How does an antibody grip a surface where a few greasy side chains lie among lysines and serines? Hydrophobic groups favor burial, while charged and polar ones give up their water reluctantly unless they find new partners. The site considered here, spread over strand, loop and helix in the bacterial large ribosomal subunit protein uL18, poses both demands at once.

Target sequence: MRRHKRVRAKVAGTKARPRISVFKSNRNLLVQFIDDQTGKTILSIKGSVSKSNKAKGTKTEKASSIAKALSEKAKEMGIKEAVLDRGGSKYHGRIKALVEGLRAGGLKI

Starting antibody Fv: VH: QVQLVQSGAEVKKPGSSVKVSCKASGGTLSKVAINWVRQAPGQGLEWMGGIIPDLDFTNYAQKFQGRVTITADKSTSTAYMELSSLRSEDTAVYYCARSEPLVVEGDGGMDVWGQGTTVTVSS VL: QSVLTQPPSASGTPGQRVTISCSGSSSFMRKDYINWYQQLPGTAPKLLIYDNNKRPSGVPDRFSGSKSGTSASLAISGLQSEDEADYYCAAYDSRTGDWVFGGGIKLTVL

Computed backbone of the complex, before any changes:
Amino acid sequence: MRRHKRVRAKVAGTKARPRISVFKSNRNLLVQFIDDQTGKTILSIKGSVSKSNKAKGTKTEKASSIAKALSEKAKEMGIKEAVLDRGGSKYHGRIKALVEGLRAGGLKI
Amino acid sequence: QVQLVQSGAEVKKPGSSVKVSCKASGGTLSKVAINWVRQAPGQGLEWMGGIIPDLDFTNYAQKFQGRVTITADKSTSTAYMELSSLRSEDTAVYYCARSEPLVVEGDGGMDVWGQGTTVTVSS
Amino acid sequence: QSVLTQPPSASGTPGQRVTISCSGSSSFMRKDYINWYQQLPGTAPKLLIYDNNKRPSGVPDRFSGSKSGTSASLAISGLQSEDEADYYCAAYDSRTGDWVFGGGIKLTVL
Repeated sequence: MRRHKRVRAKVAGTKARPRISVFKSNRNLLVQFIDDQTGKTILSIKGSVSKSNKAKGTKTEKASSIAKALSEKAKEMGIKEAVLDRGGSKYHGRIKALVEGLRAGGLKI
Repeated sequence: QVQLVQSGAEVKKPGSSVKVSCKASGGTLSKVAINWVRQAPGQGLEWMGGIIPDLDFTNYAQKFQGRVTITADKSTSTAYMELSSLRSEDTAVYYCARSEPLVVEGDGGMDVWGQGTTVTVSS
Repeated sequence: QSVLTQPPSASGTPGQRVTISCSGSSSFMRKDYINWYQQLPGTAPKLLIYDNNKRPSGVPDRFSGSKSGTSASLAISGLQSEDEADYYCAAYDSRTGDWVFGGGIKLTVL
């Protein structure tokens, strides 16, 4: 029995309500706030857990730390809302921790 | 007035490692990124990687992935770059440079640079 | 392949205006901001222009930047002998998280 696929509505961001795009791999996380009207990325971070002195954190804890930094900067830029672009990814693990951290930091998603 | 002060020149043999330090004087490593950029003799600038000390979060240029380790110690306001398996083509001046930790509309560039550390790799 | 491309050299005479170029793909040049660095012989690079056209405190207004299409430019008016240096365009590539530098251009003041 074949499942019918629904075509999902395309998520689009603006400068005032950017699209949050998340790319993840085993060691890296790239988070972008995108204004689709201009094609510009207005806020972005990429990296992995440092190998410094017992750098704290599971991948989920690191995602929460990044969310805090992103929400603080978004507030400075006057950004209060965003729309998540899962791109077919499941809402769990690092993505869930990131989005929940952004919401906890005051971003309406 | 933050200044970035780097450790002194080093002469190394092929196959060894070097660890260069970069200390923030007159400030801290809070709310910044520290980048490492090298320049071989007569050549251009080459970004190696960087760290956001508040997040302990690193990003490495693909060319150096696996050979470079960038760390920071916020208690001493010092960042470090360690390059392993040295080769003669790693002979260069190594700079640290400060930037904004997040890419924003208007990223601000690398606004403060260390004086550079000459690393010579010779047999 | 370099994301940012610069000619290897340029020259000018004292008092004149020179323009130093930097090119990249149209998508990159539209999305990301160009910065300019001056490197005097034997010294660390110094930020001259950030965010396409802004000057840090202490940089003279005879240095200016612009960006259009696939090209960015650094203009130096009232050229002085001490402007003889290497000039790099650079950007933070927001897609990759990497800083990228152009190959640099050696400016000679005749």

All structures and binding outcomes here are computed predictions, not measurements. Binder residues carry H: for the heavy chain or L: for the light chain, and target residues have no prefix. Numbering is sequential along each chain and follows no antibody scheme. Each mutant is built on the best design so far and compared with it.

What happens when H:I51S puts a small polar side chain into CDR-H2?

Result: The mutant ranks about the same and is not kept. Neither isoleucine nor serine makes lasting contact with the target, which may explain the indifference, although L:S94 loses its contact with T41.

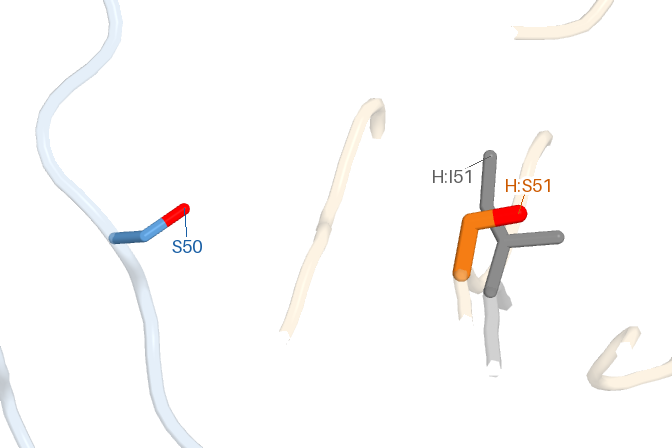
H:I51S near target S50, with the old side chain in gray, the new one in orange and the target in blue. Here and below, any dashes link polar atoms that lie close in one sampled model; a bond that most other predictions lack is treated as absent in the text.

How does a large aromatic fare in CDR-H3, as H:E100W?

Result: It ranks far worse. The glutamate forms a salt bridge with K73, whereas the tryptophan mutant cannot be placed reliably on the target. Lost charge, added bulk or both could be responsible.

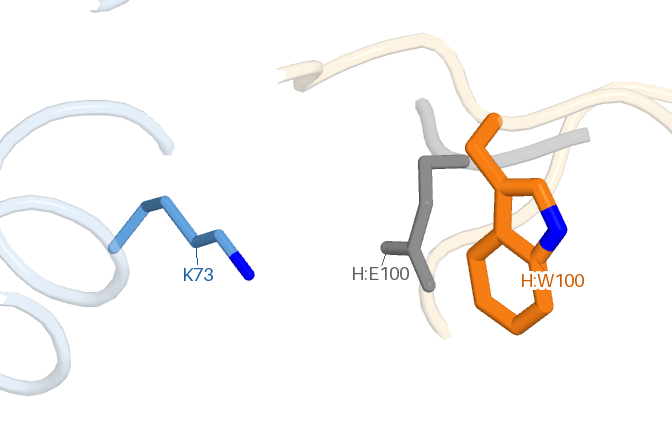
H:E100W with target K73.

Does it matter if H:L102I swaps a CDR-H3 leucine for its isomer?

Result: The modelled interaction gets weaker. Leucine nestles against L43, I45, L70 and K73, and with isoleucine no clear binding mode emerges. The two are similarly hydrophobic, so this patch probably cares about shape, perhaps disfavoring a branch so near the backbone.

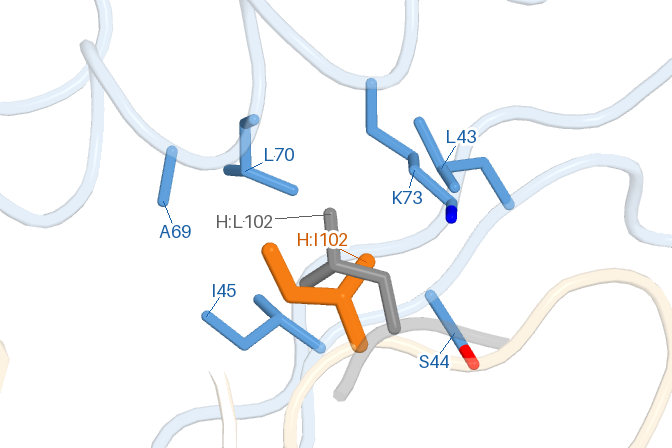
H:L102I with target L43, I45, L70 and K73.

What about an acid in CDR-H2, through H:F57E?

Result: This mutant ranks lower. The phenylalanine lies along I45, K46, G47 and S48 and reaches K62 and I66, while the glutamate version has no dependable pose. Despite the nearby lysines, a carboxylate seems a poor cover for this partly nonpolar surface.

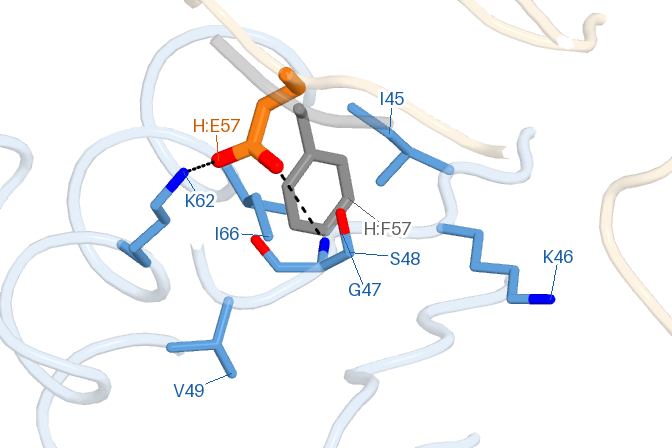
H:F57E with target I45 through V49, K62 and I66.

What does shortening a CDR-H3 acid by one carbon, H:E100D, do?

Result: It ranks better and becomes the best design so far. The K73 salt bridge gives way to a backbone hydrogen bond with K46, and the binder shifts. H:P101 and H:L102 also gain backbone hydrogen bonds to K46. H:L55 meets I45 as H:I52 and H:F57 draw away from it, and H:F57 also leaves G47. The shorter side chain may let CDR-H3 settle into bonds worth more than the salt bridge.

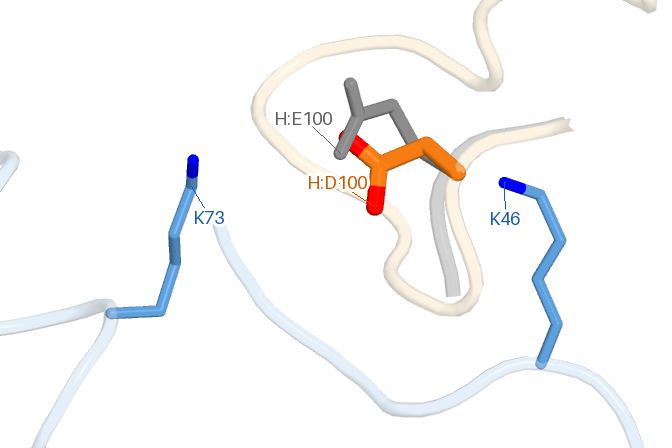
H:E100D with target K46 and K73.

How do H:F57M, H:V104Y and L:W99K, spread across three loops, behave together?

Result: The combination ranks far worse. Beforehand, H:F57 touches K62 and I66, H:V104 touches K73 and M77, and L:W99 rests against K46. Afterward the placement is uncertain. A new lysine beside K46 could be repelled, and tyrosine could crowd the helix, but neither edit is tested alone.

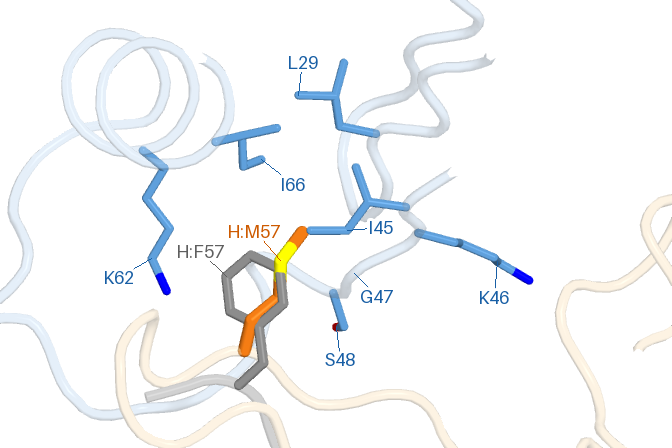
H:F57M, one of this mutant's edits, with target I45 through S48, K62 and I66.

And H:D100Y with H:L102Q in CDR-H3, plus L:S94M in CDR-L3?

Result: These edits are predicted to be very damaging together. In the parent, H:D100 and H:L102 hydrogen bond to K46, the leucine also covers I45 and K73, and L:S94 only grazes V49. The mutant has no trustworthy pose. Bulk at H:100 and polarity at H:102 are plausible causes that cannot be separated here.

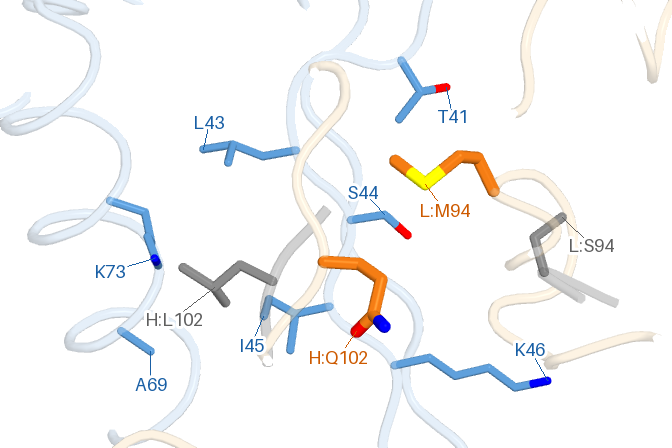
The H:L102Q and L:S94M edits with target T41, L43, I45, K46 and K73.

What comes of trading one CDR-L3 aromatic for another, L:Y92W?

Result: The modelled interaction gets much weaker. Tyrosine leans on K46 and hydrogen bonds to the G47 backbone. Tryptophan is larger and lacks the hydroxyl, so it probably cannot do both jobs, though its own position is unresolved.

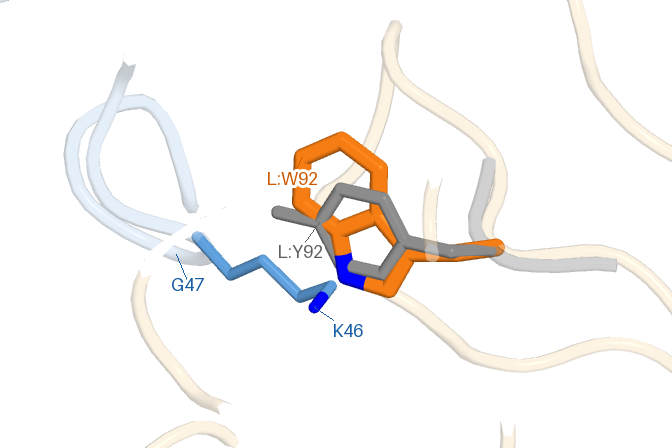
L:Y92W, overlaid on the earlier design's pose, with target K46 and G47.

Does a hydrophobic residue in CDR-H2, H:N59I, change the ranking?

Result: The rank is essentially unchanged, and the edit is set aside. Isoleucine reaches G47 and N53, where asparagine has no stable partner, and H:T58 gains a backbone bond with K54. However, H:F57 trades K62 and I66 for I45, and H:V103 loses its packing against S44. Gains and losses may cancel.

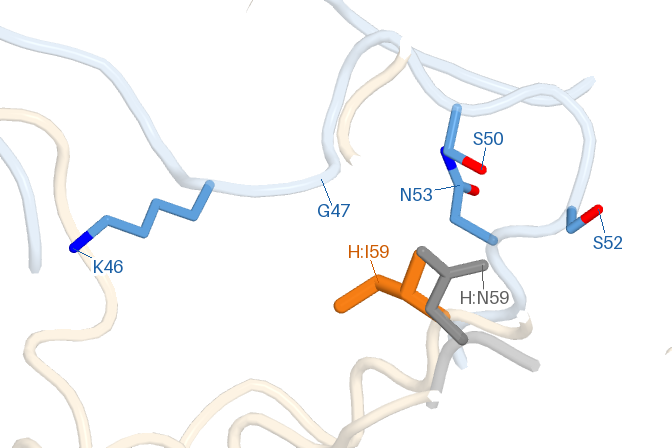
H:N59I with target G47, S50, S52 and N53.

What is the joint effect of H:L55V, H:E105M and L:R95E?

Result: The mutant ranks far lower. In CDR-H2, valine keeps S65 and gains a backbone bond to K62 but loses I45. In CDR-H3, methionine retains the backbone pairing with I42 but forfeits the K15 salt bridge. Position L:95 makes only glancing contacts either way. The binder shifts, and H:D100 and H:P101 lose their bonds to K46. Those lost polar links may explain the drop, though no single edit can be blamed.

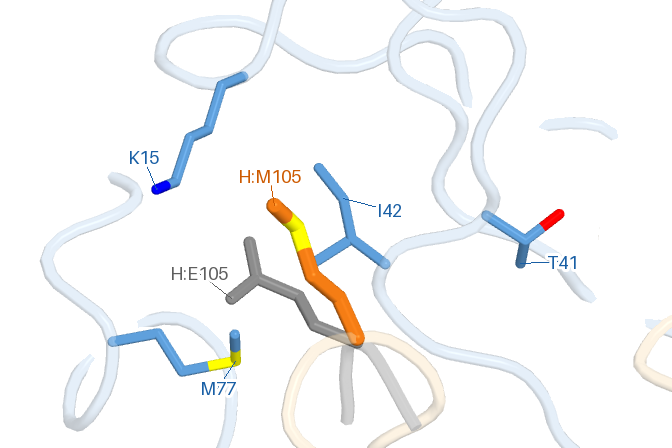
H:E105M, one of this mutant's edits, with target K15, T41, I42 and M77.

How does a small aromatic ring do in CDR-H3, as H:L102H?

Result: It is predicted to be severely damaging. Leucine contacts I45 and K73 and makes a backbone bond with K46, while histidine leaves the complex poorly defined. Its polar ring is likely a bad match for this greasy patch.

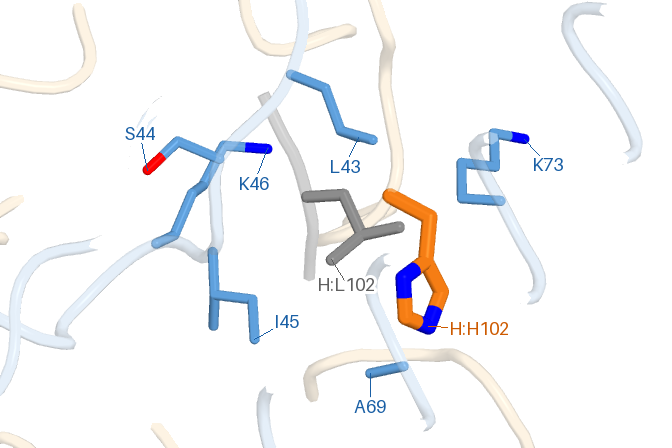
H:L102H, overlaid on the earlier design's pose, with target L43, I45, A69 and K73.

What does H:F57M do on its own?

Result: It ranks higher and is carried forward with H:D100. Methionine lies against G47 instead of K62 and I66, and H:V103 loses its packing against S44. A flexible nonpolar chain may suit the target loop, but the contacts do not clearly explain the gain. The earlier triple mutant containing this edit therefore probably suffers from one or both of its companions.

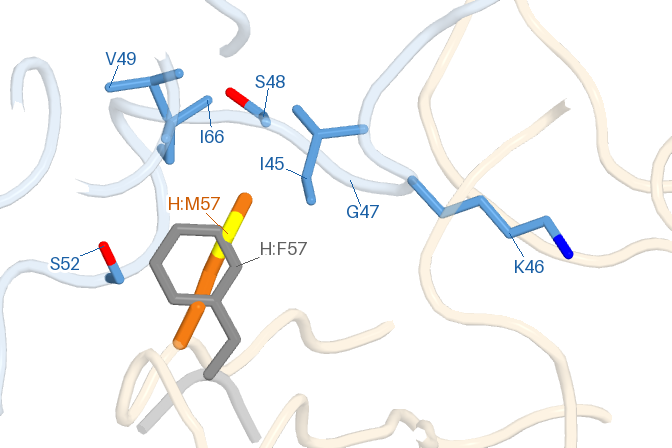
H:F57M with target I45 through V49, S52 and I66.

What follows when H:I52R brings a positive charge to CDR-H2?

Result: The mutant ranks far worse. Isoleucine merely brushes I45 and K46, yet with arginine no convincing complex is found. A long cation may be hard to fit beside K46, so even a light contact can restrict the choice of residue.

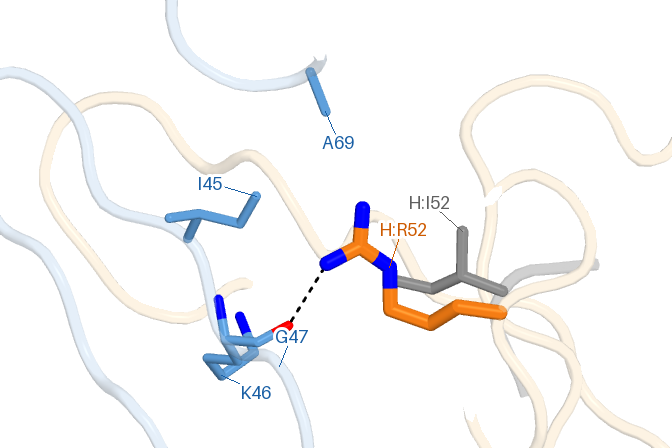
H:I52R with target I45, K46, G47 and A69.

How about a negative charge in CDR-L2, from L:N52D?

Result: It is predicted to be tolerated, ranking about level, and is not adopted. Asparagine has no consistent contact, and aspartate only skims K40, probably too lightly to matter. New contacts elsewhere, including a backbone bond from L:R30 to K40, bring no clear benefit.

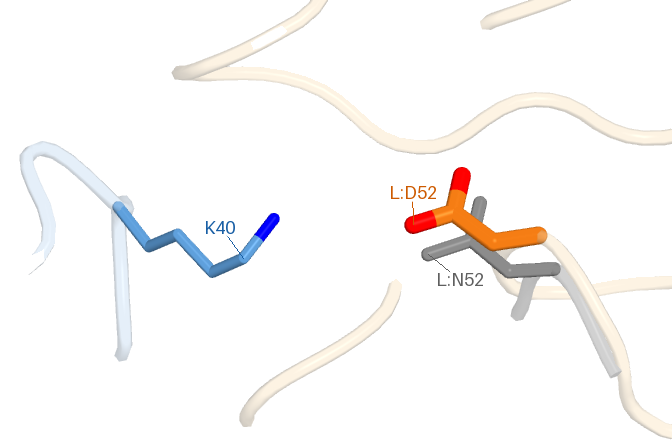
L:N52D with target K40.

What if H:T58V replaces a CDR-H2 hydroxyl with a methyl group?

Result: The ranking holds steady, so threonine stays. Its faint contact with S52 disappears, while H:M57 picks up S48 and L:R30 bonds to K40. The side chain at H:58 appears to contribute little.

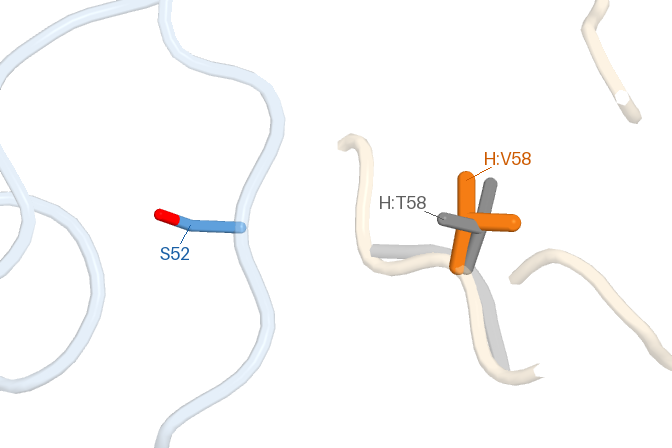
H:T58V with target S52.

How do three ring-bearing replacements, H:N59H, H:L102Y and L:N52F, fare together?

Result: The modelled interaction gets stronger, and all three are kept. Tyrosine preserves leucine's contacts with L43, I45 and K73, adds A69, hydrogen bonds to the A69 backbone and makes a backbone bond with K46. Histidine keeps the G47 contact that H:N59 has by now and adds S50, while L:52 stays clear of the target. H:V104 loses K73, and H:E105 loses its backbone pairing with I42. Tyrosine, with a nonpolar ring and a polar tip, is an attractive explanation, but no mutant isolates it.

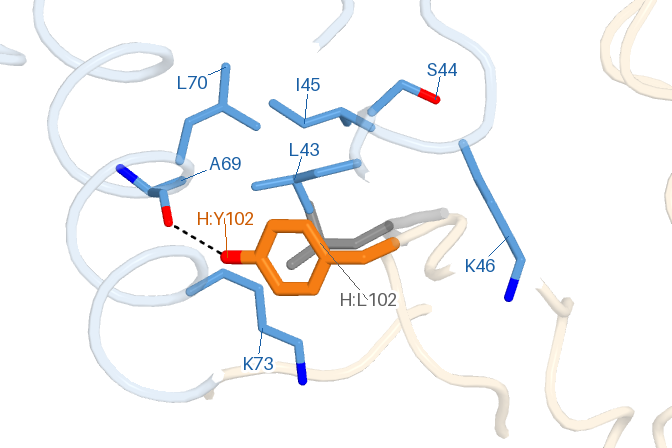
H:L102Y, one of this mutant's edits, with target L43, I45, K46, A69 and K73.

The best design overall carries H:F57M, H:N59H, H:E100D, H:L102Y and L:N52F. It ranks far better than the start, and its interface is predicted with confidence.

Its sequence: VH: QVQLVQSGAEVKKPGSSVKVSCKASGGTLSKVAINWVRQAPGQGLEWMGGIIPDLDMTHYAQKFQGRVTITADKSTSTAYMELSSLRSEDTAVYYCARSDPYVVEGDGGMDVWGQGTTVTVSS VL: QSVLTQPPSASGTPGQRVTISCSGSSSFMRKDYINWYQQLPGTAPKLLIYDFNKRPSGVPDRFSGSKSGTSASLAISGLQSEDEADYYCAAYDSRTGDWVFGGGIKLTVL

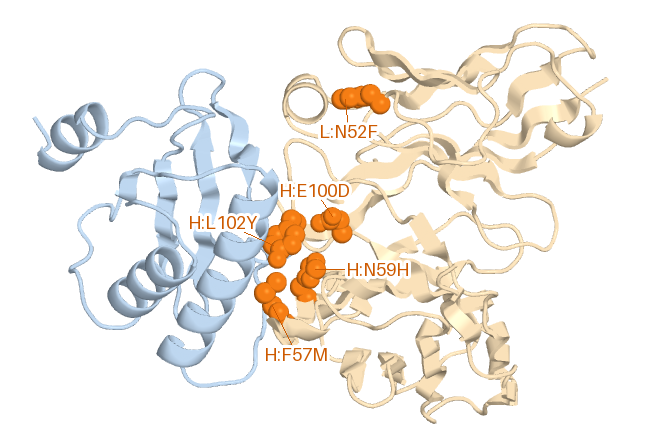
The whole final complex, with the target in pale blue, the binder in pale orange and side chains that differ from the start as orange spheres.

The predictions favor a binder that lays CDR-H3 along the target's I42 to K46 stretch, with backbone bonds from H:P101 to K46 and from H:V103 to S44. They prefer a short acid at H:100. At H:102 they favor a side chain that covers L43 and I45, either leucine or, in the best combination, a tyrosine that also reaches the A69 backbone. The best design keeps H:V104 against M77 and H:E105 paired with K15, although neither is varied alone. Aromatic L:Y92 and L:W99 sit against K46, while nonpolar H:L55 and H:M57 cover I45, with methionine preferred to phenylalanine at H:57.

The predictions disfavor tryptophan at H:100 or L:92, isoleucine or histidine at H:102, glutamate at H:57 and arginine at H:52. The single edits at H:51, H:58, H:59 and L:52 make little difference. For all its lysines, this target appears to reward well-fitted nonpolar contacts and backbone hydrogen bonds more than added negative charge.